Fitting a nanobody to a lipoprotein carrier

A site lined with aromatic and aliphatic side chains, with polar and acidic groups close by, poses a chemical problem: a binder has to cover the greasy surface without stripping water from polar groups and leaving them unpaired. The target here, the outer-membrane lipoprotein carrier protein of Aliivibrio fischeri, presented such a site, built largely from beta strands.

Target sequence: SPQSELTERLNQNAGFEAGFTQKVLSPEGDVLMQGEGDVKILRPNLFRWHTQTPDENLLVTDGNTLWYYNPFVEQVTLMGLEKATTQTPFVLLTRNKASDWDNYSVSQNGDAFTVSPKADSAVKSEFIVRIQENGKVTGFSVVEQDGQRSDFDFTKFEAKKPAKNNFTFAIPDGVDIDDQR

Starting nanobody: EVQLVESGGGLVQPGGSLRLSCAASRFIKIVYSMYWVRQAPGKGLEWVSEINLDGTYKKYPDSVKGRFTISRDNAKNTLYLQMNSLRPEDTAVYYCAALHYLLRSLGLPDFFLYRGQGTLVTVSS

Predicted structure:
Amino acid sequence: SPQSELTERLNQNAGFEAGFTQKVLSPEGDVLMQGEGDVKILRPNLFRWHTQTPDENLLVTDGNTLWYYNPFVEQVTLMGLEKATTQTPFVLLTRNKASDWDNYSVSQNGDAFTVSPKADSAVKSEFIVRIQENGKVTGFSVVEQDGQRSDFDFTKFEAKKPAKNNFTFAIPDGVDIDDQR
Amino acid sequence: EVQLVESGGGLVQPGGSLRLSCAASRFIKIVYSMYWVRQAPGKGLEWVSEINLDGTYKKYPDSVKGRFTISRDNAKNTLYLQMNSLRPEDTAVYYCAALHYLLRSLGLPDFFLYRGQGTLVTVSS
Repeated sequence: SPQSELTERLNQNAGFEAGFTQKVLSPEGDVLMQGEGDVKILRPNLFRWHTQTPDENLLVTDGNTLWYYNPFVEQVTLMGLEKATTQTPFVLLTRNKASDWDNYSVSQNGDAFTVSPKADSAVKSEFIVRIQENGKVTGFSVVEQDGQRSDFDFTKFEAKKPAKNNFTFAIPDGVDIDDQR
Repeated sequence: EVQLVESGGGLVQPGGSLRLSCAASRFIKIVYSMYWVRQAPGKGLEWVSEINLDGTYKKYPDSVKGRFTISRDNAKNTLYLQMNSLRPEDTAVYYCAALHYLLRSLGLPDFFLYRGQGTLVTVSS
């Protein structure tokens, strides 16, 4: 099935690092925003998402706490990882348990897999992942209910296990803490 | 430093109208989606409007649909809420809020990265 094929490809690599570019498109297809950064993933539940442009921010987890740090506003928000990621298909890039798929259906067109929420799901967004047979993730897209979409293209993909110290966060002095755990 | 400053609230009779404004720094218009939320006395926050980046998609709950209109002027970094046919149950502190596109783009829970101090709307005879 498309789901089986997708899960097999996702399980090829224990982790990866990549650069990315991002475009946000209006429902009519106009480019609303472009950005770039880098991402590190280590399964089953560690990720570090670092946006460089247009404004810097960091989304990182140690497997229990999810930190979102915005140095421009000098604030960090803390959330429990499970609570934060329960209803987002993005978690499928890192965690790939059978129960994670209960709210989705999967279709396939070549190396592009469309992960769609089932009718009664609280999940609102459609997720499209582009992943080769060897497990190389080349990008993904998130399509919202209103038709706005975000396209991420990965560059310099490296199938390796990033060091665990990439998945920690030390709160800088003077930063406001918004602890929502 | 980025700020969201709401204005335009006040006392109005049922059936009246108010226009709320939210002034934001120029960078928010590009990287954030924008919302109006409200908090009635003794109640939790209630979403009342959402507008996407370029203003082509606007969303309202049934409680305000047809009466409230959200708009944005990205050149002026300003968000608006036109409230018509106001009812006593619309009495609340109204906040504008912004959500960074990364978090929205990843499908993560909405963080209101900024929320202003709010502007009070009172609808009573």

Every structure was predicted, and each verdict on binding was computed from those models rather than measured. Numbering runs sequentially along each chain, not by an antibody scheme.

The starting design served as the current lead until a variant outranked it. Most of its contacts came from its third binding loop, CDR3, whose Leu102, Leu103 and Leu106 lay against target residues including Trp49, Tyr68, Phe90 and Phe152.

The first trial, Tyr32Gly, removed a CDR1 side chain that hydrogen-bonded to the target's Asn70. The variant ranked worse. Glycine made no steady contact, and although binder Tyr114 took over the bond to Asn70, losing the ring may have left CDR1 too loose.

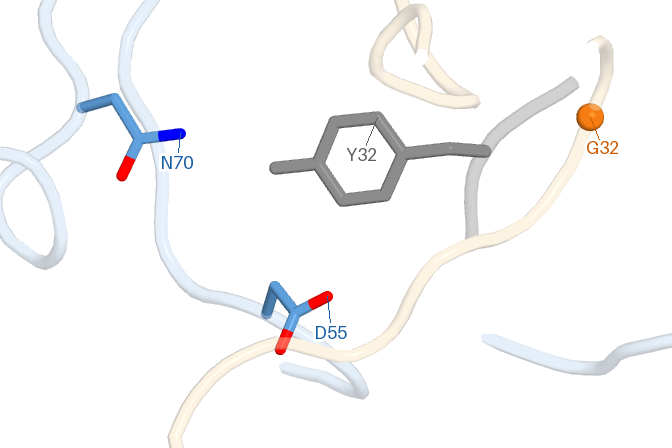
Tyr32Gly beside target Asp55 and Asn70, with the old side chain gray, the new residue orange and target residues blue. Throughout, dashed lines are the polar contacts of just the one model drawn; some don't hold up in repeat predictions, and the text doesn't count them.

Arg104Tyr replaced the CDR3 arginine that formed a salt bridge with the target's Glu144. This mutation was predicted to diminish binding sharply. The complex could not be modelled reliably, so no new contacts could be assigned. A neutral ring cannot supply a positive charge, which suggests that the salt bridge had helped anchor the loop.

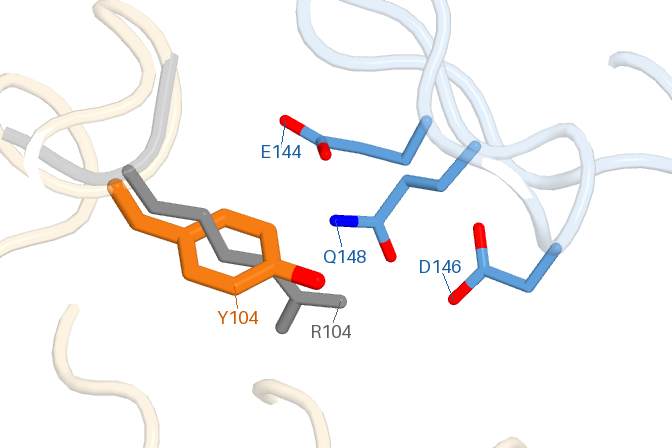
Arg104Tyr with target Glu144, Asp146 and Gln148.

Ser33Tyr enlarged a CDR1 residue that had no steady partner on the target. It ranked better and became the current lead. The tyrosine only grazed target Val24 and Gln148, but binder Tyr101 gained packing against target Gln22 and Pro54. The benefit may have been indirect, with the new ring helping to position CDR3.

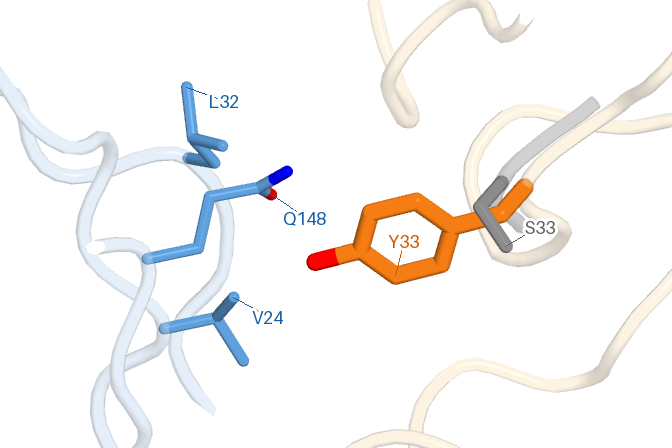
Ser33Tyr with target Val24, Leu32 and Gln148.

The next trial combined Lys59Asn, at a CDR2 position with no steady contact, and Gly107Ile, where CDR3 brushed the target's Thr88. The pair ranked far worse. Asn59 stayed unengaged and Ile107 packed against target Met79, but the nanobody shifted, losing hydrogen bonds to target Asn57 and Asn70. A branched side chain may not have fitted where glycine had, though neither mutation was tested alone.

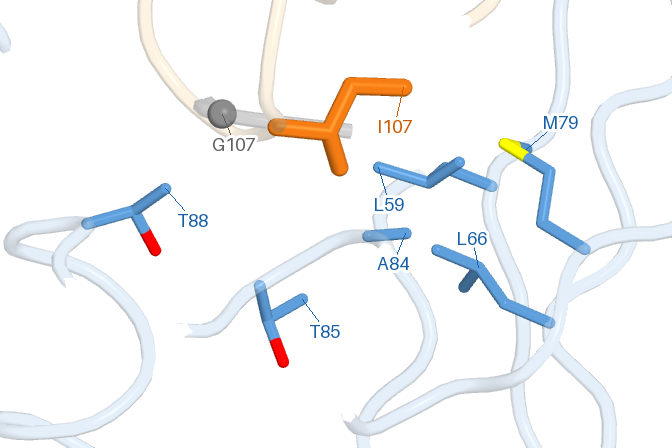
Gly107Ile near target Met79, Ala84 and Thr88, with the old binder laid onto the new pose.

Pro109Gly took out a CDR3 proline that rested on Ala84 in a target helix. The change was expected to enhance affinity and was carried forward. Glycine had no steady contact, and binder His100 lost its hydrogen bond to target Asn57, so the contacts did not explain the gain. Perhaps a freer backbone relieved strain in the loop.

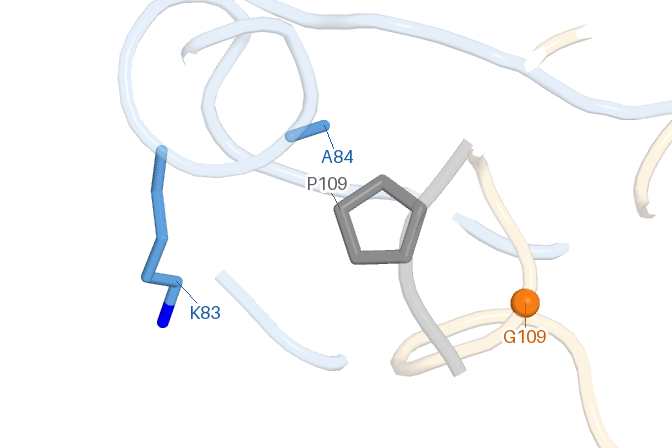
Pro109Gly with target Lys83 and Ala84.

Further along CDR3, Phe111Met exchanged a ring lying against target Met79, Lys83 and Ala84 for a flexible chain. Predicted binding was essentially unchanged, and the current lead stayed. Methionine still met Met79 and Ala84, and its backbone hydrogen-bonded to target Gln180. This patch apparently did not require an aromatic ring.

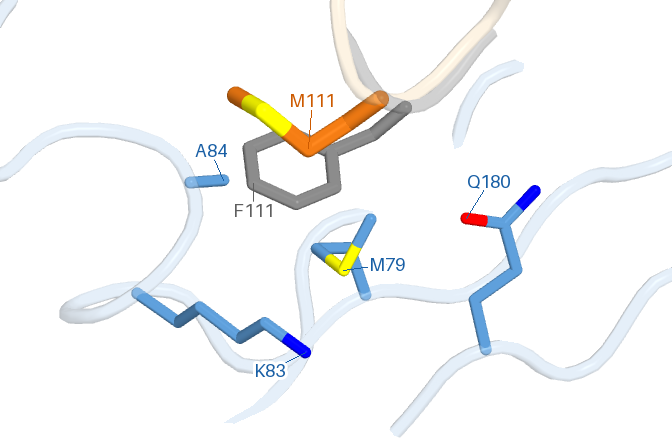
Phe111Met with target Met79, Lys83, Ala84 and Gln180.

Phe111Tyr added a hydroxyl to the same ring, while Asp54Glu lengthened a CDR2 residue touching the target's Leu32. Together they were expected to reduce affinity. Tyr111 kept the ring's packing and bonded to the backbone of target Lys83. Glu54, however, lost contact, and nearby binder Asn52 and Tyr57 came away from target Leu32 and Gln148. A loosened CDR2 was one plausible cause, but the two effects could not be separated.

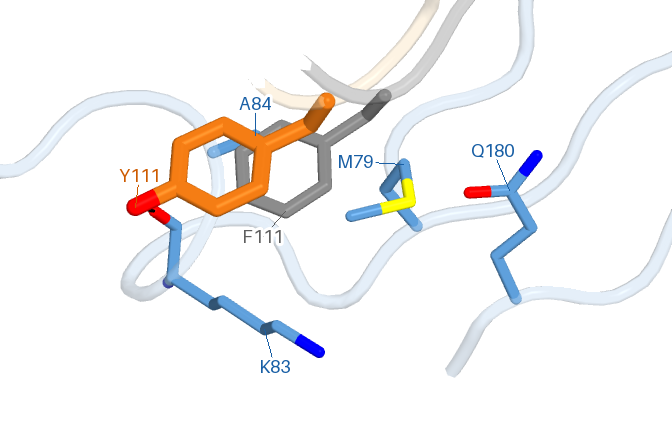
Phe111Tyr with target Met79, Lys83, Ala84 and Gln180.

His100Lys and Ser105Asn altered two polar CDR3 residues. The histidine had hydrogen-bonded to target Asp55, and the serine to target Gln22 and Ser150 while resting against Phe152. Predicted binding fell steeply. The nanobody adopted a different pose, with Lys100 just reaching target Glu144 and Gln148, and Asn105 skimming target Thr88. Either replacement may have been too long for the original hydrogen-bond geometry.

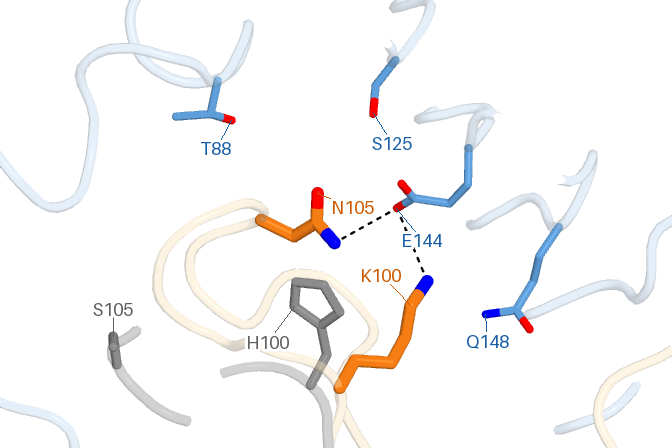
Ser105Asn and His100Lys near target Thr88, Glu144 and Gln148, with the old binder laid onto the new pose.

Val31Lys put a charge on a CDR1 residue that touched the target's Met33 and Asp55. It ranked level with the current lead and was not kept. Lysine retained both contacts and added target Pro54, but formed no salt bridge with Asp55. Packing lost by binder Ile30 and Asn52 may have offset the extra reach.

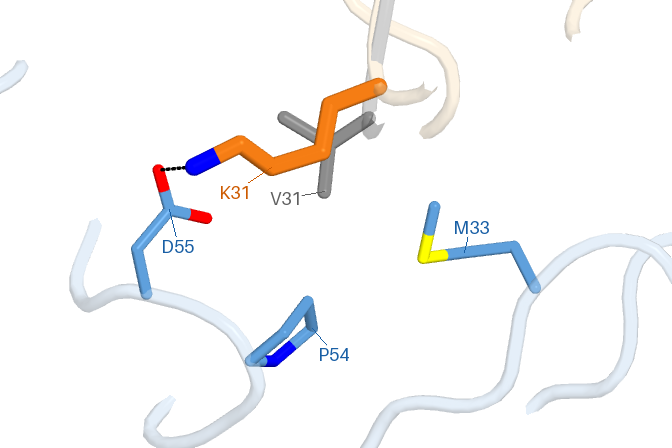
Val31Lys with target Met33, Pro54 and Asp55.

In CDR2, Asn52Tyr enlarged a residue lying against target Leu32. Expected affinity hardly moved, so asparagine remained. The ring reached both Leu32 and target Gln148, while binder Tyr57 lost its packing against target Asp146. Contacts seemed to have been rearranged without net benefit.

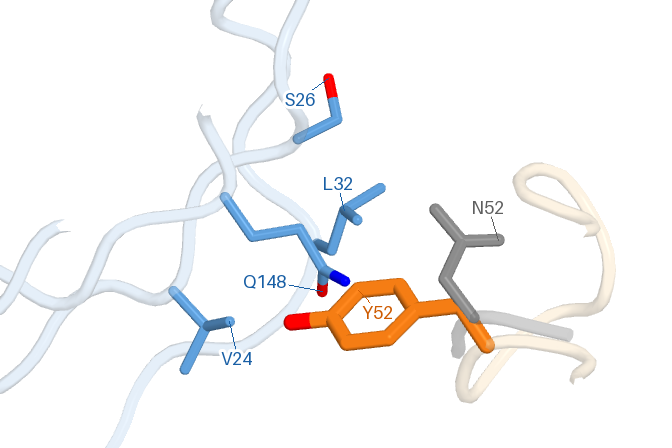
Asn52Tyr with target Val24, Ser26, Leu32 and Gln148.

Tyr57Asn and Tyr114Val removed two rings at once. Tyr57, in CDR2, had covered target Pro27, Asp146 and Gln148 and hydrogen-bonded to Asp146, while Tyr114, in CDR3, had leaned on target Gln75. The variant ranked about the same and was set aside. The new asparagine only brushed Pro27 and Asp146, and the valine had no steady partner. Binder Tyr33 gained packing and a hydrogen bond with Gln148, possibly compensating.

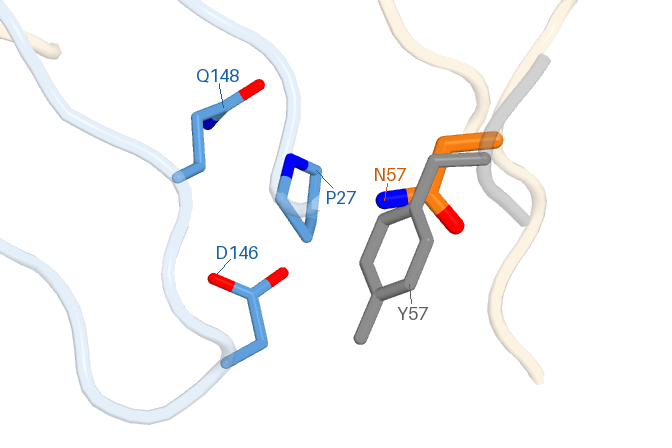
Tyr57Asn with target Pro27, Asp146 and Gln148.

Phe111Ile placed a branched side chain where the ring met target Met79, Lys83 and Ala84. No real change in binding was predicted, and phenylalanine stayed. Isoleucine held on to Met79 and Ala84, as methionine had, again suggesting that several hydrophobic shapes could serve here.

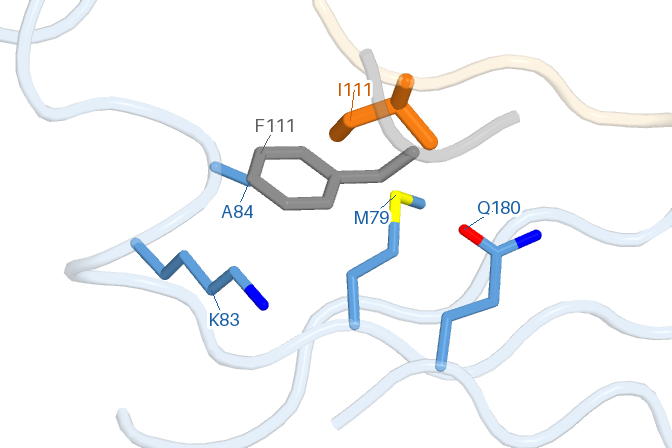
Phe111Ile with target Met79, Lys83, Ala84 and Gln180.

Tyr57Thr shortened the residue covering target Pro27, Asp146 and Gln148, and came with Asp110Pro at a CDR3 position without steady contact. The pair was predicted to boost binding and became the current lead. Thr57 touched the target only lightly and Pro110 had no steady partner, but the backbones of binder Leu106 and Gly109 gained hydrogen bonds to target Thr88 and Ala84, respectively. Proline may have stiffened the loop in a useful shape, though the threonine could also have contributed.

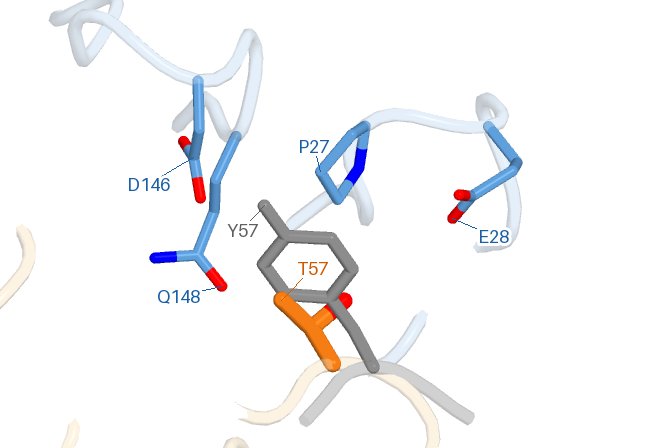
Tyr57Thr with target Pro27, Glu28, Asp146 and Gln148.

Arg26Trp and Tyr33Leu both fell in CDR1. The arginine had grazed target Val73, and the tyrosine by now packed against and hydrogen-bonded to target Gln148. This combination ranked worse. Neither new side chain held a steady contact, and binder Ile30 and Leu53 lost their packing against target Met33. Removing the tyrosine was a plausible cause, given its earlier benefit, but a cost from the tryptophan could not be excluded.

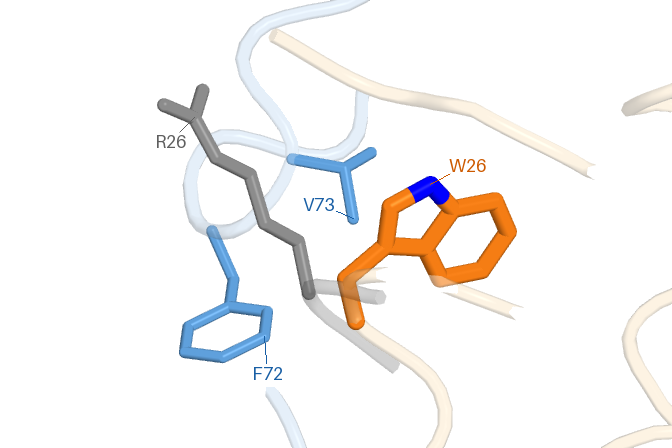
Arg26Trp with target Phe72 and Val73.

Another CDR1 trial paired Lys29Phe, where lysine had no steady partner, with Val31Leu, where valine touched target Met33 and Asp55. These mutations were expected to enhance affinity, and both entered the current lead. Phe29 remained unengaged, while Leu31 added target Pro54 to the valine's contacts. Lysine had reached the same residues without benefit, so the gain may have reflected leucine's nonpolar shape, an indirect effect of Phe29, or both.

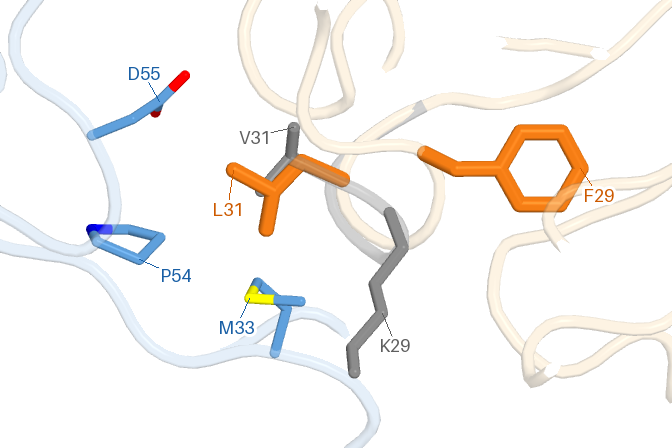
Val31Leu and Lys29Phe with target Met33, Pro54 and Asp55.

Ser105Arg replaced the CDR3 serine bonded to target Gln22 and Ser150, and Phe111Leu replaced a ring now touching only target Met79. The pair was predicted to diminish binding. Arginine kept a bond to Ser150, reached target Val24 and formed a salt bridge with target Glu144, but gave up the serine's contacts with Gln22 and Phe152. Leu111 made no steady contact. Crowding at position 105 or lost packing at 111 may have outweighed the new charge pair.

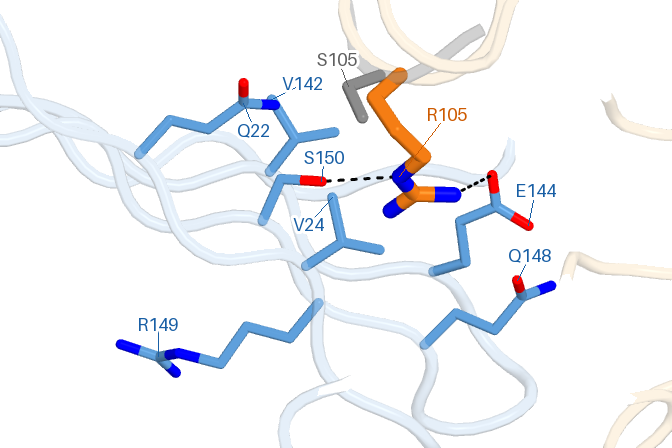
Ser105Arg with target Gln22, Val24, Glu144 and Ser150.

Ser105Thr added just a methyl group to that serine, beside target Gln22, Ser150 and Phe152. It ranked on a par with the current lead, which was retained. Threonine kept the hydrogen bond to Gln22 but merely packed against Ser150, suggesting that a small hydroxyl-bearing residue could manage without both bonds.

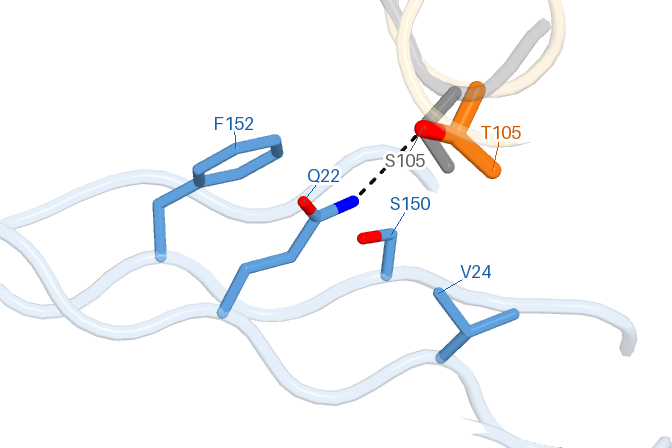
Ser105Thr with target Gln22, Val24, Ser150 and Phe152.

The best design overall carried Lys29Phe, Val31Leu, Ser33Tyr, Tyr57Thr, Pro109Gly and Asp110Pro. It ranked far better than the start, and its interface was predicted with confidence.

Final nanobody: EVQLVESGGGLVQPGGSLRLSCAASRFIFILYYMYWVRQAPGKGLEWVSEINLDGTTKKYPDSVKGRFTISRDNAKNTLYLQMNSLRPEDTAVYYCAALHYLLRSLGLGPFFLYRGQGTLVTVSS

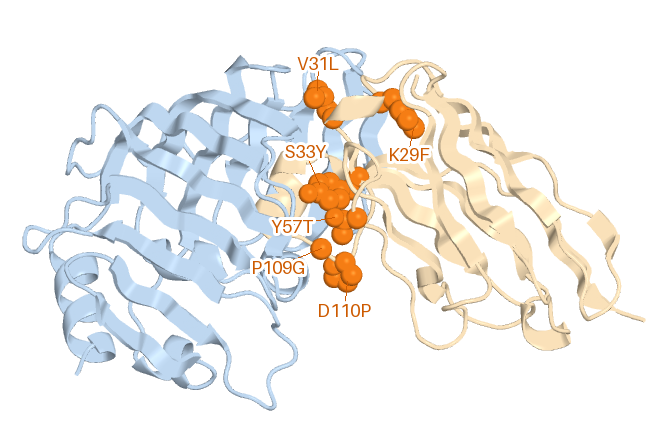
The final complex, with the target pale blue, the binder pale orange and side chains that differ from the start as orange spheres.

The predictions favored a binder whose CDR3 carried the interface. Its leucines at 102, 103, 106 and 108 covered the target's Trp49, Leu59, Leu66, Tyr68, Phe90, Phe140 and Phe152, although none of those leucines was varied. Beside them, the best design kept Arg104 paired with target Glu144, His100 bonded to target Asp55, and a small hydroxyl side chain at 105 facing target Gln22. The models preferred glycine at 109, and proline at 110 together with threonine at 57, while phenylalanine, methionine and isoleucine served about equally at 111. In CDR1 they favored tyrosines at 32 and 33, and leucine at 31 together with phenylalanine at 29.

The clearest changes to avoid were trading Arg104's charge for a neutral ring and cutting Tyr32 down to glycine. Lysine at 100, asparagine or arginine at 105 and isoleucine at 107 also warranted caution, though each appeared only in a double mutant. Across the series, extra contacts alone did not ensure better predicted binding, and the favored designs kept the hydrophobic center of CDR3 seated with its polar neighbors paired.